Mutations in an antibody Fv directed at ribosomal protein uL29

The target is large ribosomal subunit protein uL29, with the sequence: MELRAKALREMSDEELNEKLSSLKESLLRERSSVAMGGAPSSPGKMRSIRRQIARVLTVMEEKKR

The starting antibody Fv, numbered sequentially along each chain, is: VH: EVQLQQSGTVLARPGTSVKMSCKASGYTSGLRFVHWVKQRPGQGLEWIGSIDTVSGKTNYKQKFKGKAKLTAVTSASTAYMEVNSLTNEDSAVYYCTRGILTGLLLYWGQGTLVTVSA VL: DIQMTQTTSSLSASLGDRVTIGCRASQDIEGDLNWYQQKPDGAVRLLIYYVDDLLSGVPSRFSGSGSGTHFSLTISNLEQEDIGTYFCHQQYNDILTFGSGTKLEIK

Backbone model:
């Protein structure tokens, strides 16, 4: 389930970094599956992970203001 | 925080080139993904292309391949765009933007006005 | 390239009105749709990303909706500061495209 920006803003900096690391790990796993000749769980899953990473990064940028 | 400062207005003659700059300032270094957007008078926004300032990899809309050249000097947190063989069609405001990942355009510069006239 | 169509080029409304600006993509873009506002002085800012996430500092009277190929931006309780041009924008692939824009004026 994709967390939205509103929910992410409630997270601490530490929670956001943990979420980011988890998402980057998930993206790497999806990329590795494709490289080994398998399919991703679905093409939409990689996009969902990228969207979630973008949301986390955007919220982190907002907090720097 | 992060600010994108673009170079000043350019008055140019047809057939010449212009090189404009986009400098990032703020606590965190790096432009990473910089995009350039063209807007002719009274017209909408038109994406030109992007550069990954770490790898130097560029990506251009087809109509701008060979027309625009994107470069960056990472140590100076500055991206550049050069537009060659200027015509009246190149008279526009040019924006730089910093993307989150490759496509979400969060920070925008103030724009550089280029006027091409004989 | 993915075409982004905003059929309404200008829209005139009164203060306090609710306005809706539409945007259509030439193919399914799976929610990779953002909205930008350009003020009359030329300044551009991101308002909404991924269909309906408001950037921090954007008033809650702005909202987005849609999926697939049809998207809309709604401004409730229109205020004077909302004058400007609104652009949809897709990031589904690495060739980004904007809609042609919808200019919002107060009548």
């Amino acid at each position: 389930m994709e967390l939205r920006a509103k929910a992410l803003r409630e997270m601490s900096d530490e929670e956001l970094n943990e979420k980011l690391s988890s998402l980057k790990e998930s993206l790497l796993r999806e990329r590795s599956s494709v490289a080994m000749g398998g399919a991703p769980s679905s093409p939409g899953k990689m996009r969902s992970i990228r969207r979630q990473i973008a949301r986390v990064l955007t919220v982190m940028e907002e907090k720097k203001r | 925080e992060v600010q994108l400062q673009q170079s000043g207005t350019v008055l140019a003659r047809p057939g010449t080139s212009v090189k404009m700059s986009c400098k990032a300032s703020g606590y965190t270094s790096g432009l990473r993904f910089v995009h350039w957007v063209k807007q002719r008078p009274g017209q909408g926004l038109e994406w030109i292309g992007s550069i990954d300032t770490v790898s130097g990899k560029t990506n251009y809309k087809q109509k701008f391949k060979g027309k625009a050249k994107l470069t960056a000097v990472t140590s100076a947190s500055t991206a550049y765009m050069e537009v060659n063989s200027l015509t009246n069609e190149d008279s526009a405001v040019y924006y730089c933007t910093r993307g989150i990942l490759t496509g979400l355009l969060l920070y925008w510069g103030q724009g550089t006005l280029v006027t091409v006239s004989a | 390239d993915i075409q982004m169509t905003q059929t309404t080029s200008s829209l005139s409304a009164s203060l306090g009105d609710r306005v809706t600006i539409g945007c259509r993509a030439s193919q399914d873009i799976e929610g990779d749709l953002n909205w930008y506002q350009q003020k009359p002085d030329g300044a551009v800012r991101l308002l909404i990303y991924y269909v309906d996430d408001l950037l921090s500092g954007v008033p809650s009277r702005f909202s987005g909706s849609g999926s697939g190929t049809h998207f809309s931006l709604t401004i409730s309780n229109l205020e004077q500061e909302d004058i400007g041009t609104y652009f949809c924008h897709q990031q589904y692939n690495d060739i980004l495209t904007f809609g042609s824009g919808t200019k919002l004026e107060i009548k």

All structures and effects on binding described here are a prediction model's presumably reasonable guesses, not measurements.

In the first round, light-chain Asp32Asn + Tyr50Asp + Asp52Tyr is expected to lower affinity sharply, so the starting design remains the baseline. In that design, Asp32 forms salt bridges with target Arg47 and Arg51, Asp52 pairs with target Arg4, and Tyr50 lies against target Arg51, Ala54 and Arg55. The variant cannot be placed reliably on the target. Losing the charge pairs and the ring probably matters, but their effects cannot be separated.

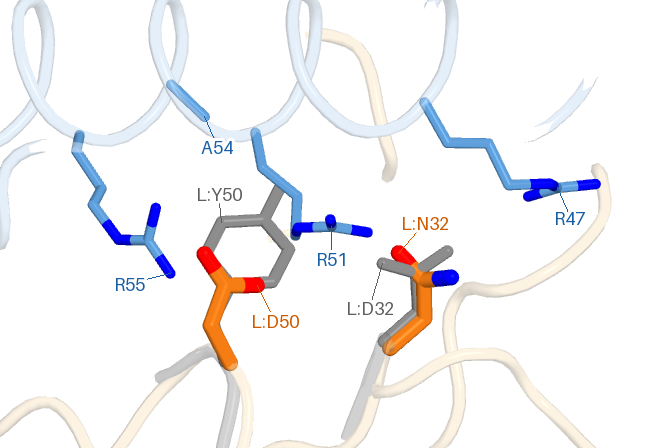
Light-chain Tyr50Asp and Asp32Asn are laid onto the baseline pose, with old side chains gray, new ones orange and target Arg47, Arg51, Ala54 and Arg55 blue. Only one of the repeated predictions is pictured each time, with dashes for its possible hydrogen bonds; the text goes by what most predictions agree on, which may be fewer bonds.

If the binder takes on heavy-chain Tyr107His with light-chain Leu55Asn + Ser56Asn, its engagement is predicted to be impaired, and the baseline stands. Tyr107 touches and hydrogen-bonds to target Glu61, while Leu55 and Ser56 rest against target Glu62. The replacements may fit this acidic patch less well, although there is no dependable model of their contacts.

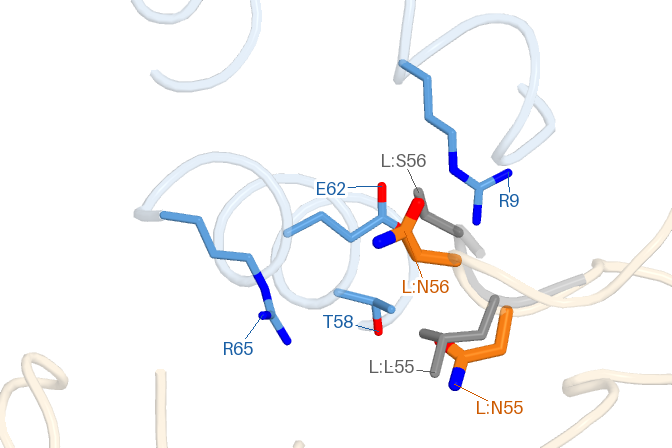
Light-chain Ser56Asn and Leu55Asn appear with target Arg9, Thr58, Glu62 and Arg65.

If light-chain Tyr49Arg goes ahead, the baseline is expected to remain by far the better binder. Tyr49 is a framework residue that packs against target Arg55 and Thr58, and with arginine there, no clear binding mode emerges. A likely reason is that the mutation both removes an aromatic surface and brings positive charge close to target Arg55.

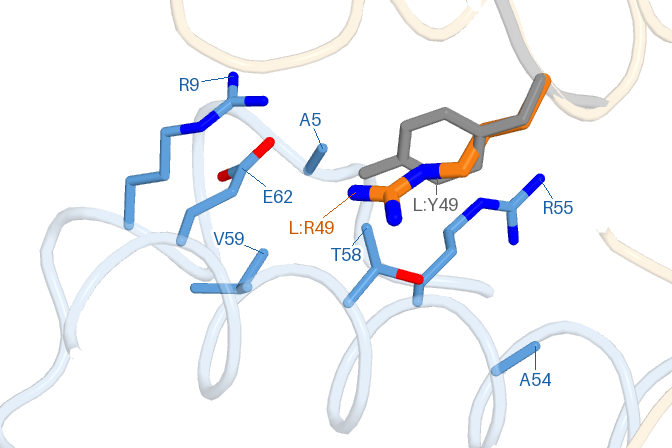
Light-chain Tyr49Arg is laid onto the baseline pose near target Arg9, Arg55, Thr58 and Glu62.

The light-chain Tyr92Val variant is predicted to bind about as tightly as the baseline and is not adopted. Valine in this CDR-L3 position still touches target Arg47, although the backbone hydrogen bond to it disappears. Gains elsewhere, including a salt bridge from light-chain Glu30 to target Arg51, may compensate. The large ring appears dispensable here.

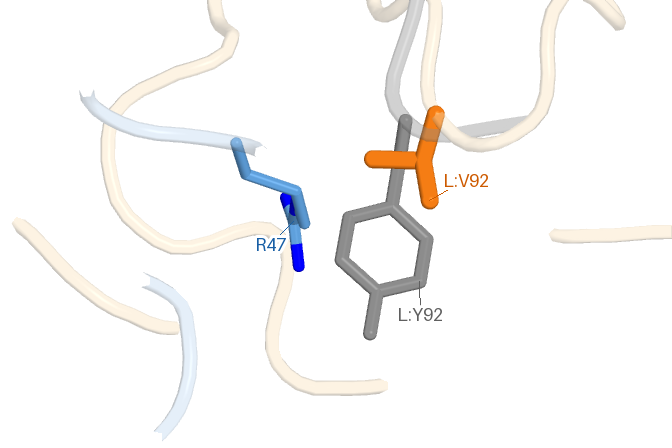
Light-chain Tyr92Val is shown beside target Arg47.

Light-chain Gly31Glu + Leu55Lys is expected to raise affinity, and the pair enters the baseline. In CDR-L1, Gly31 has no stable contact, whereas Glu31 forms a salt bridge with target Arg4, despite lying near the like-charged target Glu2. In CDR-L2, Lys55 keeps leucine's packing against target Glu62 and adds a salt bridge to it. Other contacts shift, with light-chain Asp32 releasing target Arg47 and heavy-chain Tyr107 losing its hydrogen bond to target Glu61. Better charge matching plausibly explains the gain, though neither mutation can be credited alone.

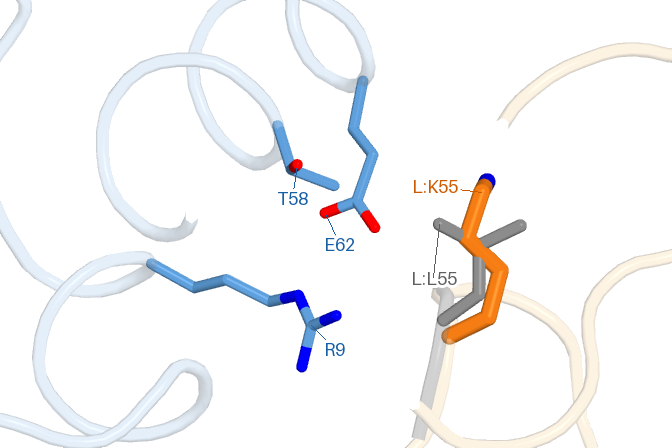
Light-chain Leu55Lys is shown with target Arg9, Thr58 and Glu62.

With heavy-chain Leu101Gly + light-chain Glu31Gly, engagement is predicted to be severely impaired, so neither is kept. Leu101 in CDR-H3 covers a hydrophobic patch of target Ile53, Ala54 and Leu57, and Glu31 pairs with target Arg4. Neither glycine holds a lasting contact. Uncovering the patch and breaking the salt bridge may both contribute.

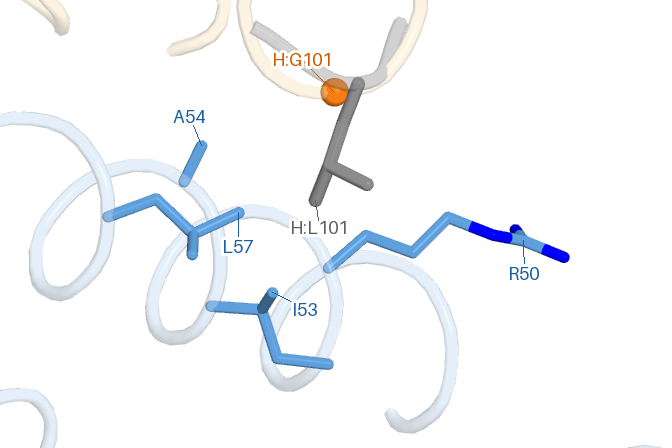
Heavy-chain Leu101Gly appears with target Arg50, Ile53, Ala54 and Leu57.

If light-chain Tyr50Phe goes ahead, the baseline is expected to be outperformed, and this variant replaces it. Either ring lies against target Arg51, Ala54 and Arg55, and the backbone hydrogen bond to target Arg4 persists. Light-chain Glu31 now touches target Arg51, while heavy-chain Tyr27 leaves target Lys64. These contacts do not clearly explain the gain. One possibility is that the tyrosine hydroxyl sheds water on binding without finding a good partner in return.

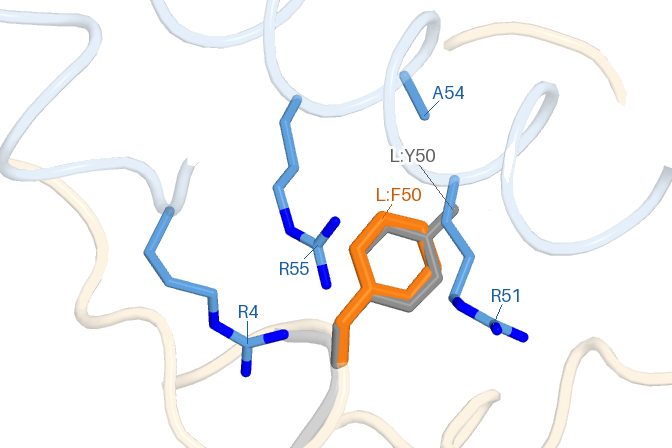
Light-chain Tyr50Phe is drawn among target Arg4, Arg51, Ala54 and Arg55.

The complex with the heavy-chain Ile100Val variant is computed to be about as tight as that of the baseline, which is retained. Valine is shorter by a carbon but still meets target Ala54 and Leu57, while light-chain Lys55 loses its packing against target Glu62. Either branched hydrophobic side chain seems sufficient at this CDR-H3 position.

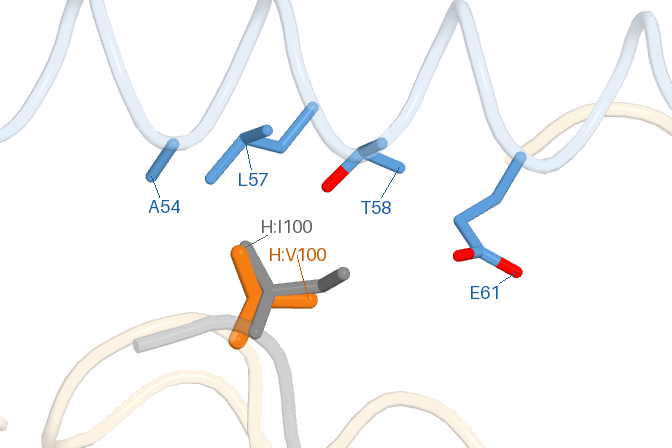
Heavy-chain Ile100Val is shown with target Ala54, Leu57, Thr58 and Glu61.

Light-chain Glu30Tyr + Phe50Asp + Asp53Glu is expected to lower affinity greatly and is set aside. In the baseline, Glu30 pairs with target Arg47 and Arg51, Phe50 covers the helix around target Ala54, and Asp53 bridges target Arg4 and Arg55 while hydrogen-bonding to the backbone of target Ala5. The variant has no well-defined placement. As in the first round, aspartate replaces the ring at position 50, which suggests, without isolating the cause, that charge cannot substitute for packing there.

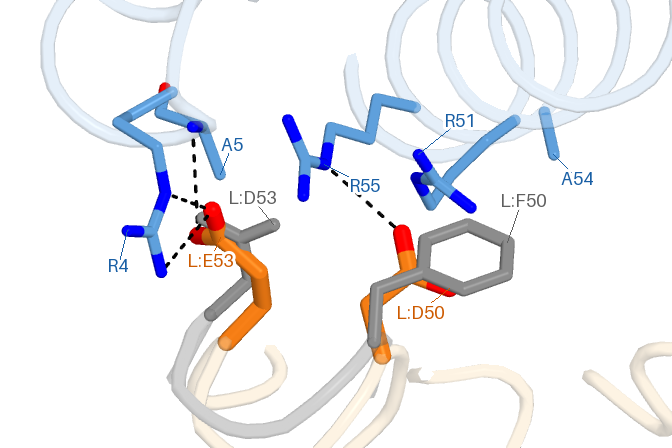
Light-chain Asp53Glu and Phe50Asp appear with target Arg4, Ala5, Arg51, Ala54 and Arg55.

If the binder takes on light-chain Asp32Gln, its predicted engagement is greatly impaired, and the baseline holds. Asp32 in CDR-L1 sits against target Arg51 and forms a salt bridge with it, whereas the glutamine variant cannot be positioned with confidence. Glutamine is both neutral and longer, so this single mutation points to a need for negative charge, a short side chain, or both.

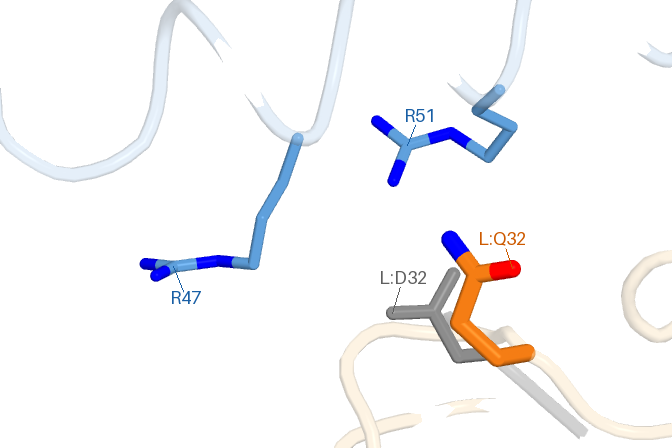
Light-chain Asp32Gln is shown beside target Arg47 and Arg51.

Against heavy-chain Arg98Lys + Leu101Ile with light-chain Asp53Phe, the baseline is expected to remain much the better binder. The modelled Fv sits differently on the target. Lys98 lacks the salt bridge that Arg98 makes with target Glu61, and Ile101 meets target Leu20 and Ile53, leaving Ala54 and Leu57. Phe53 gives up the aspartate's polar network and lies against target Arg50, Arg51 and Ala54. Because the whole interface moves, the two conservative mutations cannot be judged individually.

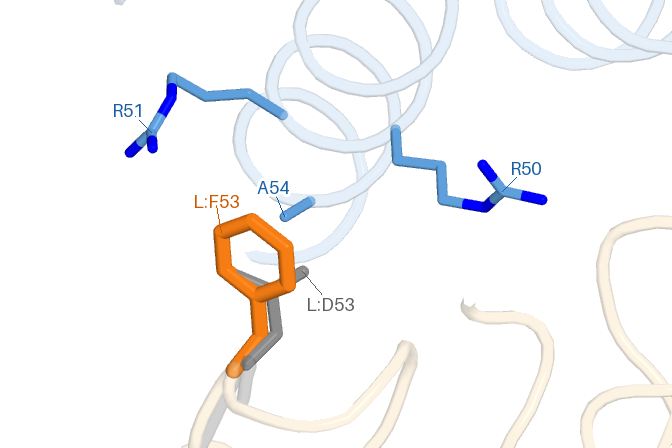
Light-chain Asp53Phe is shown with target Arg50, Arg51 and Ala54, with the old binder laid onto the new pose.

The heavy-chain Ile100Val + light-chain Glu30Asp variant is predicted to bind about as tightly as the baseline and is not carried forward. Val100 again touches target Ala54 and Leu57. The shorter Asp30 keeps the salt bridge to target Arg51 but only rests against target Arg47, which now pairs with light-chain Asp32. The neighbouring acids of CDR-L1 seem able to share these arginines.

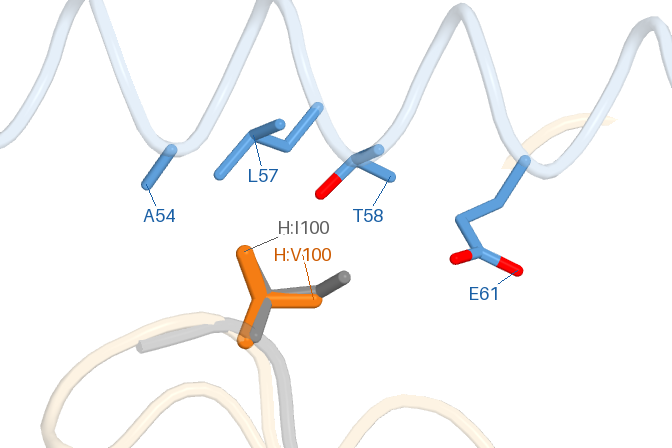
Heavy-chain Ile100Val appears beside target Ala54, Leu57, Thr58 and Glu61.

Light-chain Glu31Asn + Asp53Glu + Lys55Arg is expected to reduce affinity steeply, leaving the baseline in place. The original residues form salt bridges, Glu31 with target Arg4, Asp53 with target Arg4 and Arg55, and Lys55 with target Glu62. No reliable complex emerges for the variant. Only Glu31Asn alters charge, so side-chain geometry may also matter. Asp53Glu recurs in a large predicted loss, though again alongside other mutations.

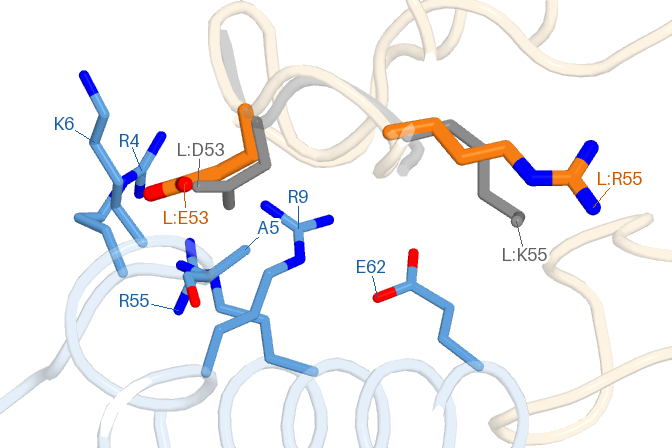
Light-chain Asp53Glu and Lys55Arg are laid onto the baseline pose near target Arg4, Ala5, Arg9, Arg55 and Glu62.

If the binder takes on heavy-chain Tyr107Asp with light-chain Glu30Tyr + Asp52Glu, its engagement is predicted to be enhanced, and all three join the baseline. Tyr107 by now only grazes target Glu61, whereas Asp107 forms a salt bridge with target Arg65. Glu52 keeps the bridge to target Arg4 and adds packing against it. Tyr30 loses the glutamate's bridges and scarcely reaches target Arg51, but light-chain Asp32 picks up target Arg47. The new contacts plausibly outweigh those lost, and Glu30Tyr is evidently tolerable in this setting.

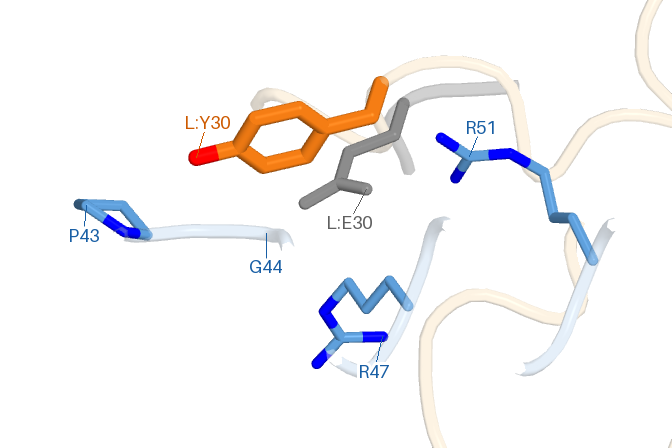
Light-chain Glu30Tyr is drawn with target Pro43, Gly44, Arg47 and Arg51.

If light-chain Phe50Tyr goes ahead, the baseline is expected to remain the better binder. Restoring the hydroxyl leaves this residue's contacts unchanged, although light-chain Glu31 switches its salt bridge from target Arg4 to Arg51. The mechanism remains uncertain, but the predictions now prefer phenylalanine to tyrosine in two different backgrounds.

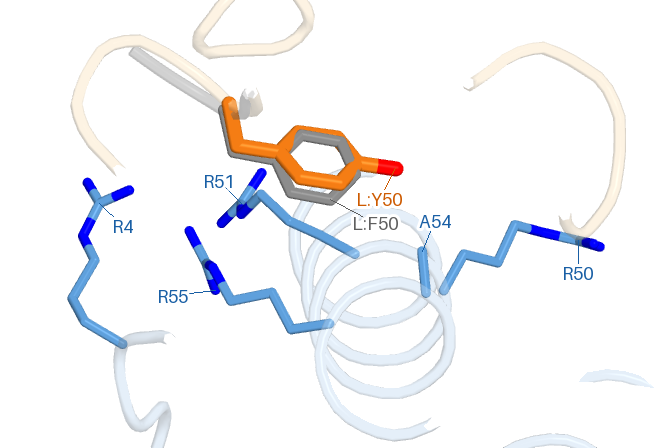
Light-chain Phe50Tyr appears among target Arg4, Arg50, Arg51, Ala54 and Arg55.

The heavy-chain Arg32Asn variant is computed to bind about as tightly as the baseline, which stays unchanged. Neither side chain at this CDR-H1 position makes a persistent contact with the target, which probably explains why removing the charge matters so little.

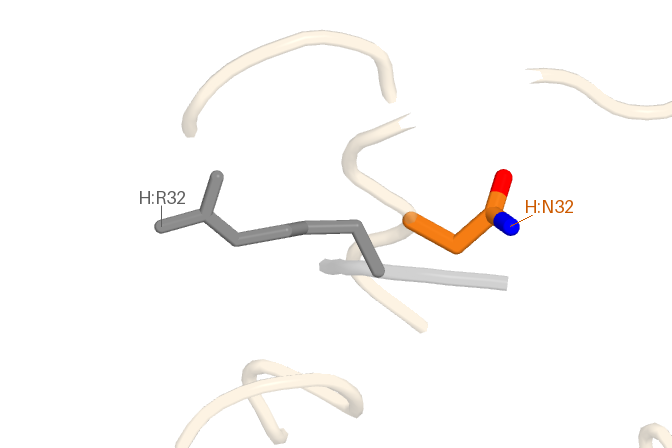
Heavy-chain Arg32Asn is shown with no target residue near enough to draw.

Light-chain Asp32Arg + Tyr49Phe is expected to lower affinity drastically and is not adopted. Asp32 pairs with target Arg47 and Arg51, and Tyr49 rests against target Arg55 and Thr58, but the variant finds no convincing placement. Repulsion between Arg32 and the target arginines is a plausible cause, consistent with Asp32Gln. The effect of removing the Tyr49 hydroxyl remains unresolved.

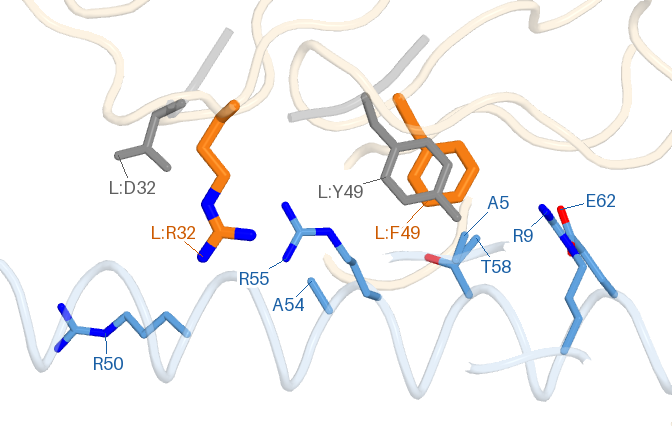
Light-chain Tyr49Phe and Asp32Arg appear with target residues including Arg50, Ala54, Arg55 and Thr58.

The best design overall carries heavy-chain Tyr107Asp and light-chain Glu30Tyr + Gly31Glu + Tyr50Phe + Asp52Glu + Leu55Lys. It is predicted to bind far better than the starting design, and its interface is modelled with moderate confidence.

Its sequence is: VH: EVQLQQSGTVLARPGTSVKMSCKASGYTSGLRFVHWVKQRPGQGLEWIGSIDTVSGKTNYKQKFKGKAKLTAVTSASTAYMEVNSLTNEDSAVYYCTRGILTGLLLDWGQGTLVTVSA VL: DIQMTQTTSSLSASLGDRVTIGCRASQDIYEDLNWYQQKPDGAVRLLIYFVEDLKSGVPSRFSGSGSGTHFSLTISNLEQEDIGTYFCHQQYNDILTFGSGTKLEIK

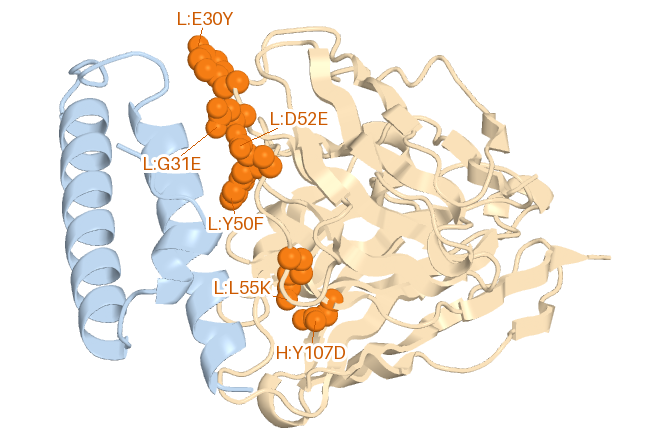
The final complex is shown with the target pale blue, the binder pale orange and the side chains that differ from the start as orange spheres.

Against this target, the predictions favor a hydrophobic centre bordered by mostly acidic side chains. At the centre, heavy-chain Ile100 and Leu101 cover the patch of target Ile53, Ala54 and Leu57, with valine about as good at position 100. Light-chain Tyr49 and Phe50 lay their rings along the same helix, and position 50 does better without a hydroxyl. Around them, light-chain Asp32 pairs with target Arg47 and Arg51, while light-chain Glu31, Glu52 and Asp53 gather around target Arg4, with Asp53 also reaching target Arg55. Near the target's C-terminus, the favored arrangement sets light-chain Lys55 against target Glu62, heavy-chain Arg98 against target Glu61 and heavy-chain Asp107 against target Arg65, although support for these pairs comes only from combined mutations.

Light-chain positions 30 and 92 and heavy-chain position 32 appear more permissive. The predictions argue most directly against giving up light-chain Asp32 or placing arginine at light-chain position 49. With less certainty about the individual cause, they also disfavor aspartate at light-chain position 50, glycine at heavy-chain position 101 and replacement of light-chain Asp53, even by glutamate.